Designing an antibody Fv against an RHS repeat protein

The target was an RHS repeat protein from Pseudomonadota, possibly a single domain of it: MDDKYSYDDYYLSYSGARLPLNMVNRLTAEDIHNRNTFFGVNRDEDGRIVLIHKRVYGAIELSHSYSYDAAGRLAGAEIIGADEDGRRLEFGSDGSIISDEEFEPDG

The starting Fv, numbered sequentially along each chain, was: VH: EVQLVESGGGLVQPGGSLRLSCAASGFTFTDYDIHWVRQAPGKGLEWVGLIDPEEGETIYDPKFQDRATISADNSKNTAYLQMNSLRAEDTAVYYCARQEEDYLAYWGQGTLVTVSS VL: DIQMTQSPSSLSASVGDRVTITCRASRDVILFLNWYQQKPGKAPKVLIYYTSSLIEGVPSRFSGSGSGTDYTLTISSLQPEDFATYYCLQGLFGLPTFGQGTKVEIK

Computed backbone of the complex, before any changes:
């Protein structure tokens, strides 16, 4: 893959309705050469997921971006589909959703 | 091959209880959420709840939360749905399903629960 | 809470007809909308995920489209084996939610 994204880890899928997504079936970088579809994941220095892309024939069909509070708890998520519509979520310290807005991704 | 098999259905009196089983094979059981979905005769699909077998975490539709318990025995690759205080409207086929991404990719054949006075 | 409303509740059509089933979500589901087929006495099976991605082995006469809150399953040329009930599902936001179903009967 020759584009502007480099990923720390690769996965075949995810399972579960929770955020951050539970990534499953880890792939090596070599495995992705023979695949049209995979998930690419980037992590922060503490190993927490900050970015997930679903790549399909080189295109990004799904993007998750995550942020964390000082205690390492999930604080925010941005989820963007291929049609460029998105959902922006904020989480309280107890894990409850305190904000859930629709947006057009541009900043 | 991925396979899910429900069991434990049958005839139950109103106010009774039962435990349904979902025996899984052909995949790493702890890697995937297992869902319970039911369908009353002639009616649509209704989501009941799920379990993450690795962490034991469960999520329920609030409609069922006070009388349903989902659990797993990872040594047997089996998920369970315990239902208490059963009523006639609980008569349904109960399915288990394995989640892939955001959809339910693999389903069992279902087990019929009949609640009859 | 996301509610899913399908229409129509039932329809009758002839072999060869184009059939369209719609699903409306109470909130934007950003393309995370799946379609299932269920034949009498059988478990449901997934046909389409992520709005328009066909599951391997599903005939190409099935297609999905939509965005935002409005999604459509189309059968371009109805076949006798397509007699079934069809359900939409959203599974990413909040609790997984099925539509109430659309029964397709062959004349």

All structures and effects on binding here are computed estimates, untested by experiment.

We began with VH Q99->D / VL L92->E, and the predicted hold on the target was tighter. In CDR-H3, VH Q99 had hydrogen-bonded to the backbone of target G16. Aspartate kept that bond while also lying against target S15 and bonding to it. In CDR-L3, VL E92 bonded to target Y14, where leucine had only grazed the surface. Either swap could have helped, and both entered the baseline.

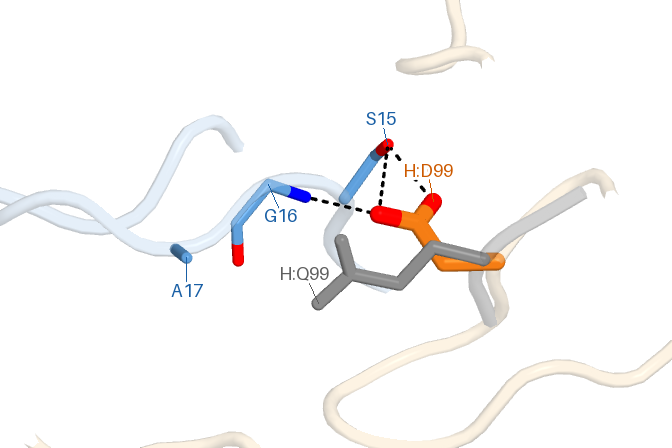
VH Q99->D beside target S15, G16 and A17, with the old side chain gray, the new one orange and the target blue. In every panel, a dashed line is a polar contact in that particular model; some don't hold up in repeat predictions, and the text doesn't count them.

VH E55->D / E57->Y made predicted binding much stronger. Both CDR-H2 positions faced target R18. VH E55 had hardly reached it, whereas the shorter D55 formed a salt bridge. Meanwhile VH 57 traded its own salt bridge for a tyrosine resting against the arginine. An aromatic ring can suit arginine's flat, charged end, though the paired swaps left the credit unclear. Both were carried forward.

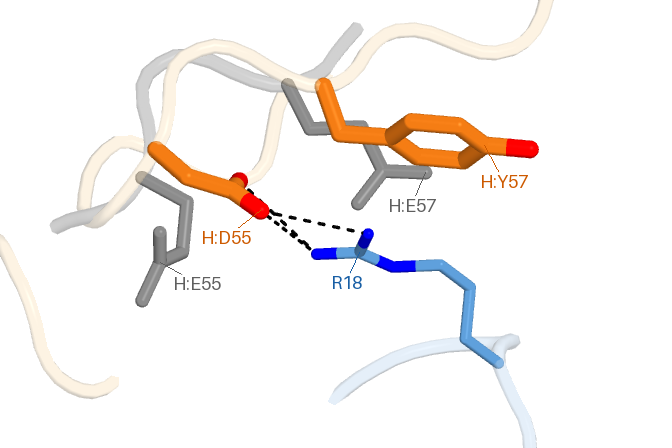
VH E55->D / E57->Y around target R18.

Carrying VH Y57->E, the Fv was predicted to be a much weaker binder than the baseline. Glutamate still lay against target R18 and even regained the salt bridge. This isolated the tyrosine's value: with VH D52 and D55 already nearby, the arginine apparently gained more from a ring than from another acid.

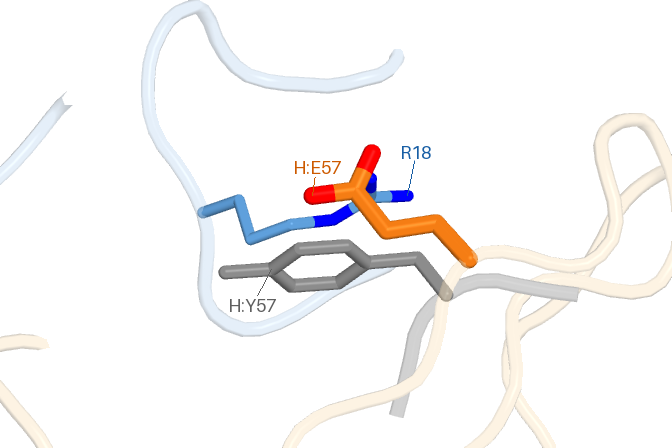
VH Y57->E next to target R18.

With VH Y57->A, the predicted hold was far looser. Alanine scarcely reached target R18, and although VH I59 now leaned on the arginine, it seemed a poor substitute for the ring's broad face.

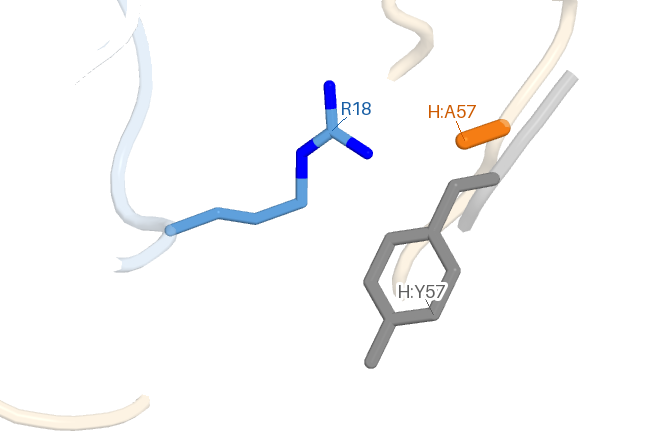
VH Y57->A near target R18.

VH Y57->S / E100->I made modeled binding much weaker. Serine hydrogen-bonded to target R18 instead of covering it, and the salt bridge from VH D55 disappeared. In CDR-H3, isoleucine lost glutamate's bond to target S13 and only brushed that strand. The result fitted a need for the ring, but either swap could have contributed.

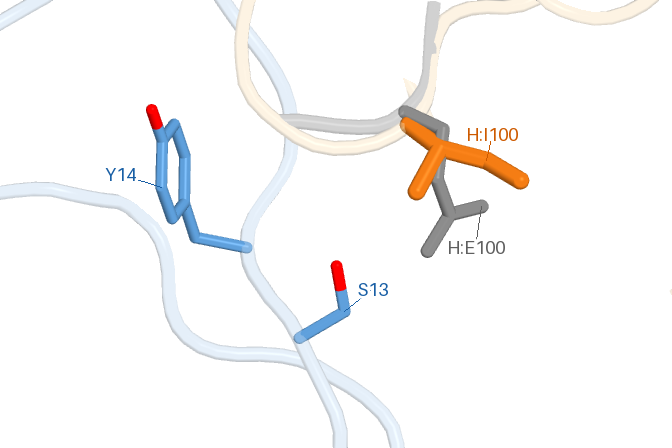
VH E100->I by target S13 and Y14.

The variant with VH D102->Q / VL I30->L was expected to bind far more weakly than the baseline. VH D102 had made little contact, while glutamine lay against target Y14 and bonded to the G16 backbone. In CDR-L1, leucine met the same target residues as isoleucine: I79, D85, G86 and R87. VH D99 no longer nestled against target S15, but the contacts hardly explained so large a loss.

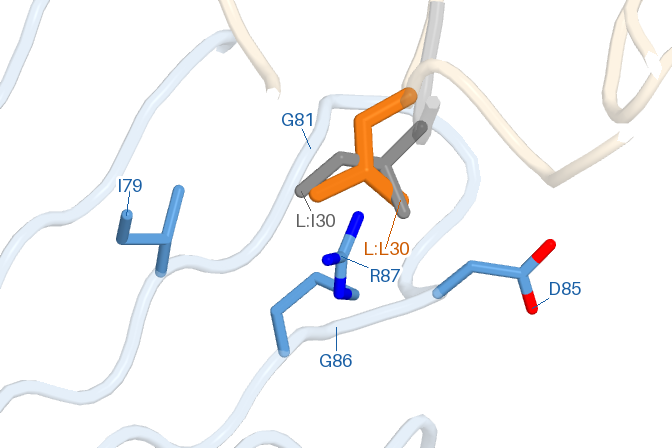
VL I30->L among target I79, G81, D85, G86 and R87.

Next came VH D31->E / D55->G, with a far looser predicted hold. In CDR-H1, VH 31 bonded to target N22 through its backbone, so the longer acid kept that contact. Glycine gave up the salt bridge to target R18, and the Fv shifted on the target. The missing bridge was a plausible cause, though it was not tested alone.

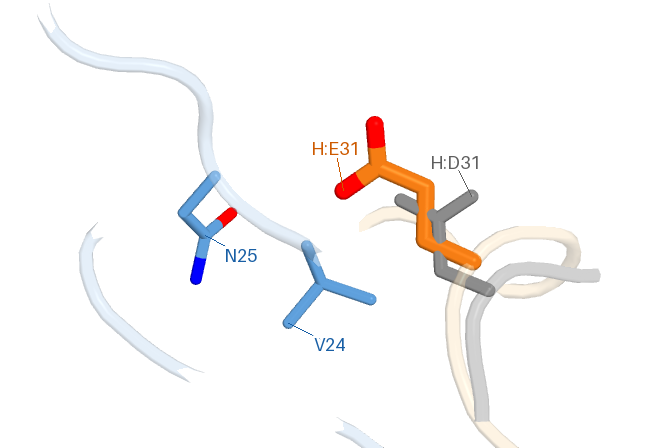
VH D31->E near target V24 and N25.

VH D99->I made predicted binding much weaker. Isoleucine still sat against target S15, but its hydrocarbon side chain could not hydrogen-bond to that serine or the G16 backbone. Filling the space was apparently not enough.

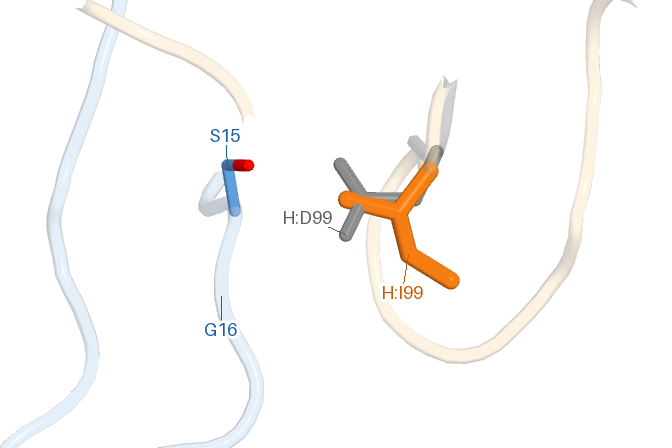
VH D99->I beside target S15 and G16.

Carrying VL E92->I, the Fv was predicted to be a stronger binder than the baseline. The bond to target Y14 vanished, and isoleucine made no consistent contact here, although later models placed it against target A17. The contacts did not explain the gain; perhaps a charge was costly in this spot. Isoleucine joined the baseline, and the result suggested that VH D99 had driven the first variant's improvement.

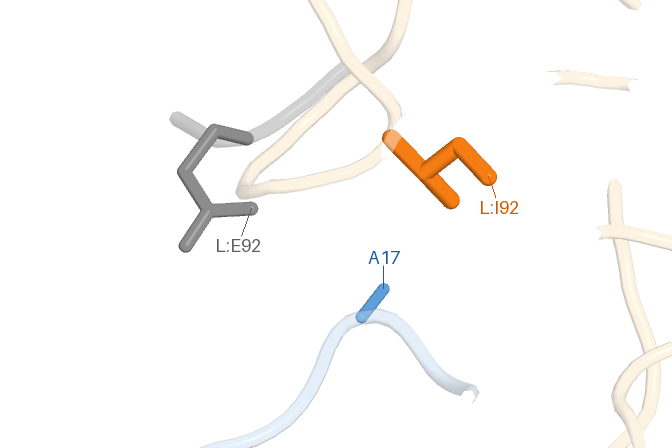
VL E92->I near target A17, with the old binder laid onto the new pose.

For VH D99->N, the predicted hold was much looser. Asparagine is nearly aspartate's shape, yet it lost the bonds to target S15 and G16 and only skimmed them. The backbone bond to S15 also passed from VH D33 to VH D31. The site seemed to need a short carboxylate, with both oxygens able to accept hydrogen bonds.

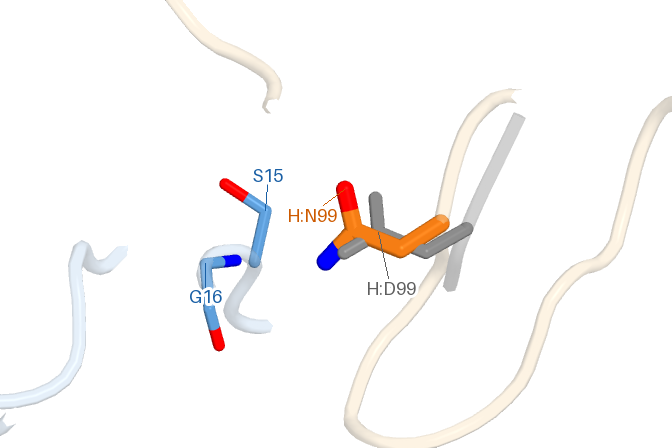
VH D99->N beside target S15 and G16.

VL D28->H / I30->F made computed binding stronger. VL D28 had sat close to two target acids, D85 and E102. Histidine removed that clash of like charges, bonded to D85 and stayed against E102. Phenylalanine left target I79 and D85 to lie on R87 and E102, while VL F93 gained contact with target L89. Charge relief and aromatic packing may both have helped, and both swaps entered the baseline.

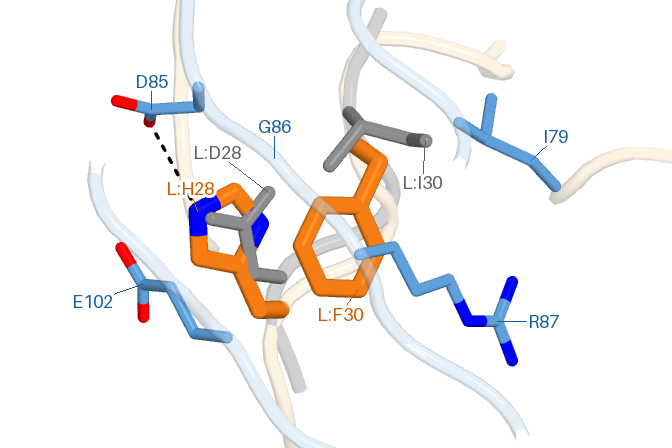
VL D28->H / I30->F with target I79, D85, G86, R87 and E102.

With VH D33->Y / VL L31->A, the Fv was predicted to bind more weakly than the baseline. Tyrosine kept the backbone bond to target S15 and spread over S15, A17 and R18, but lost aspartate's bond to the A17 backbone. Alanine gave up leucine's contact with target A82 and D83, and VL Y50 lost its bond to the A82 backbone. Either set of losses might have outweighed the new packing.

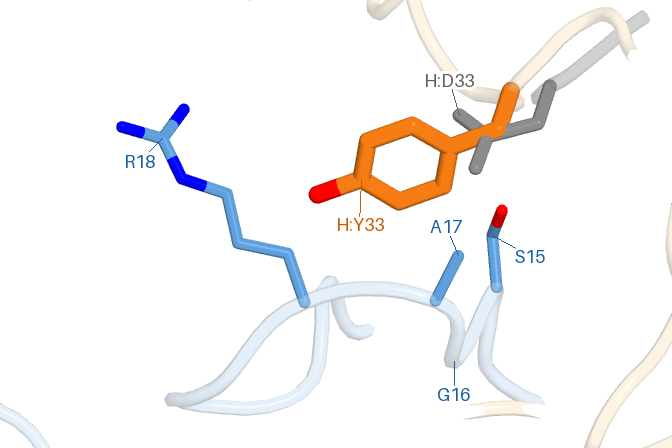
VH D33->Y along target S15, G16, A17 and R18.

We then saw VH D99->W / VL I92->F, and a far looser predicted hold. The baseline had a small acid bonded to target S15 and G16 and an isoleucine against target A17. The variant could not be placed reliably on the target, so its contacts were unknown. Crowding by the large rings was only a guess.

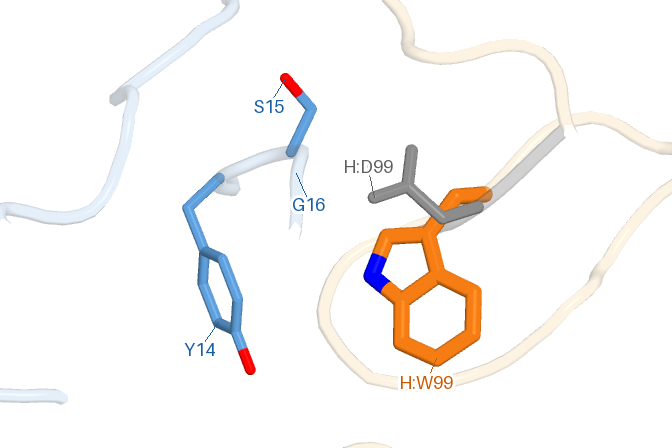
VH D99->W near target Y14, S15 and G16.

VL F30->L made predicted binding weaker. Leucine settled against target I79, D85, G86 and R87, much as the original isoleucine had, and lost the contact with target E102. VL R27 regained a salt bridge to target D100 but also came close to the like-charged target R87. A ring spanning R87 and E102 appeared to fit better than a branched chain.

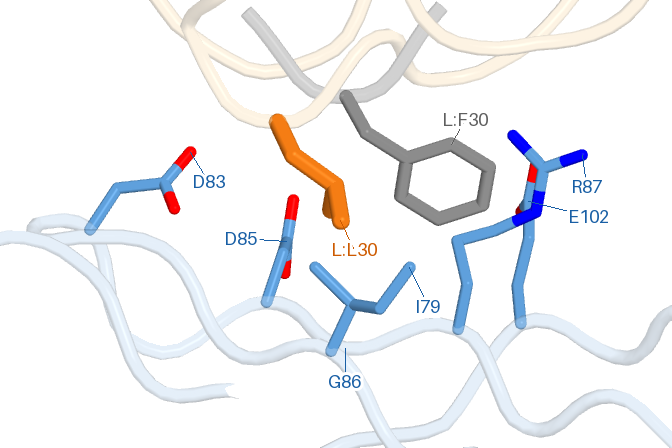
VL F30->L among target I79, D83, D85, G86, R87 and E102.

Carrying VH E100->D / VL F93->W, the Fv was expected to be a weaker binder than the baseline. The shorter acid lost its bond to target S13. VL F93 had touched target R87 and the hydrophobic L19, L89 and I97, whereas tryptophan met only target R87 and D100. VH D99 also lost its side-chain bonds to target S15 and G16. These losses offered several explanations, and neither swap could be singled out.

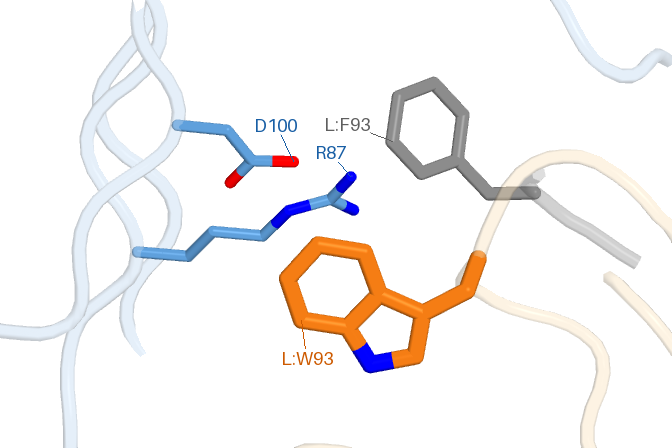
VL F93->W by target R87 and D100, with the old binder laid onto the new pose.

Under VH Y57->Q / E100->Y, the predicted hold was much looser. Glutamine both touched and hydrogen-bonded to target R18, while the new tyrosine rested on target S13 in place of glutamate's bond. Despite the second swap, this echoed the other replacements at VH 57, where polar bonds had not appeared to make up for the ring.

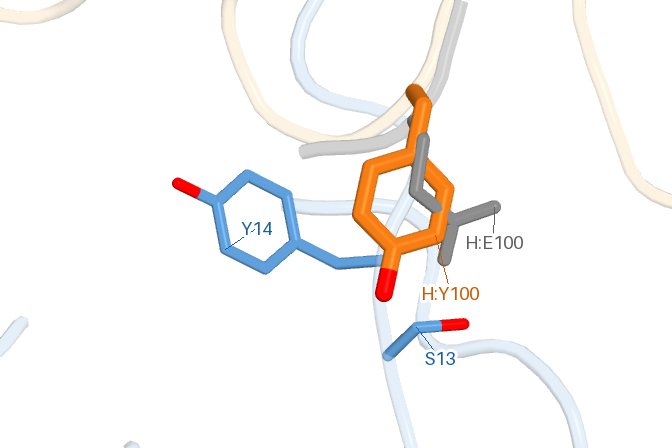
VH E100->Y by target S13 and Y14.

VH E100->I left predicted binding about the same. Isoleucine lay against target S13, and the neighboring VH E101 took over the hydrogen bond. That suggested serine at VH 57 had caused most of the earlier paired loss, although the baseline had since changed. The baseline kept its glutamate.

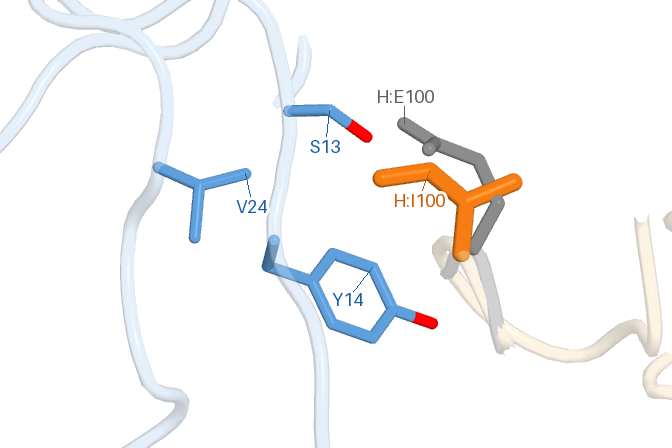
VH E100->I near target S13, Y14 and V24.

With VL I92->L, the Fv was predicted to bind much like the baseline. The original leucine touched target A17 more lightly than isoleucine, and VL F93 picked up contact with target R18. Either aliphatic side chain seemed acceptable, which supported the idea that the earlier gain came from removing glutamate. Isoleucine stayed.

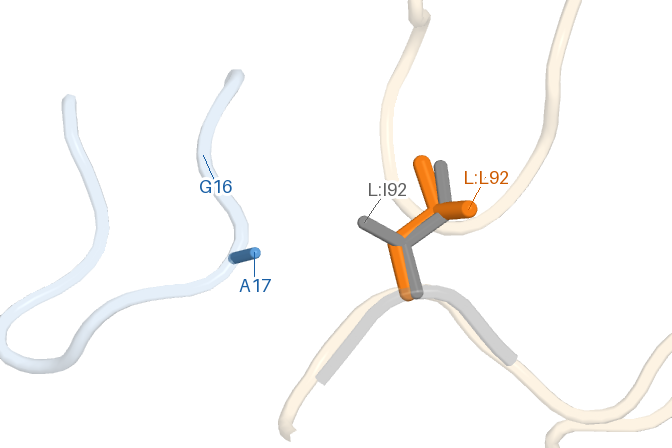
VL I92->L near target G16 and A17.

The best design overall carried VH E55->D / E57->Y / Q99->D and VL D28->H / I30->F / L92->I. It had a confidently modeled interface and was predicted to bind far more strongly than the starting Fv.

Its sequence was: VH: EVQLVESGGGLVQPGGSLRLSCAASGFTFTDYDIHWVRQAPGKGLEWVGLIDPEDGYTIYDPKFQDRATISADNSKNTAYLQMNSLRAEDTAVYYCARDEEDYLAYWGQGTLVTVSS VL: DIQMTQSPSSLSASVGDRVTITCRASRHVFLFLNWYQQKPGKAPKVLIYYTSSLIEGVPSRFSGSGSGTDYTLTISSLQPEDFATYYCLQGIFGLPTFGQGTKVEIK

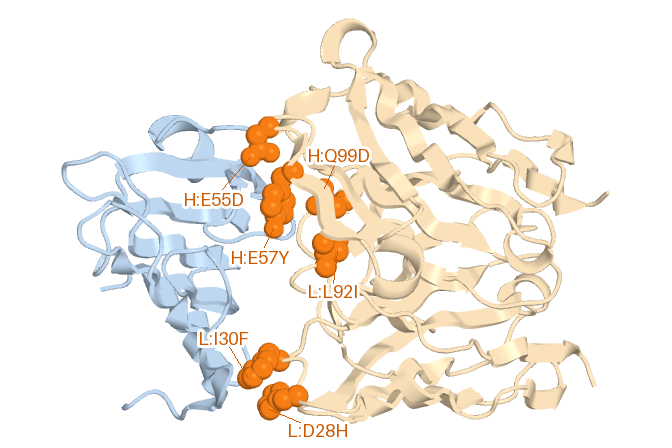
The final complex, with the target pale blue, the binder pale orange and the side chains that differ from the start as orange spheres.

So what did this target want? The predictions most clearly favored two things: aspartate at VH 99, bonding to target S15 and G16, and tyrosine at VH 57, covering target R18 alongside the salt bridges from VH D52 and D55. Nearby, VH E101 paired its backbone with target Y14 and formed a salt bridge to target K54, though it was never varied.

On VL, the predictions favored phenylalanine at 30 against target R87 and E102, accompanied by histidine at 28 beside the target's acids, and an aliphatic residue at 92. The best design also kept VL L31 on target A82 and D83, and VL F93 on the hydrophobic patch of target L19, L89 and I97, although each was changed only as part of a pair. VH 100 tolerated either glutamate or isoleucine.

The models argued against losing the ring at VH 57 or VL 30, replacing the VH 99 acid even with asparagine, and putting glutamate at VL 92. An added hydrogen bond or salt bridge was, by itself, a poor guide to stronger predicted binding.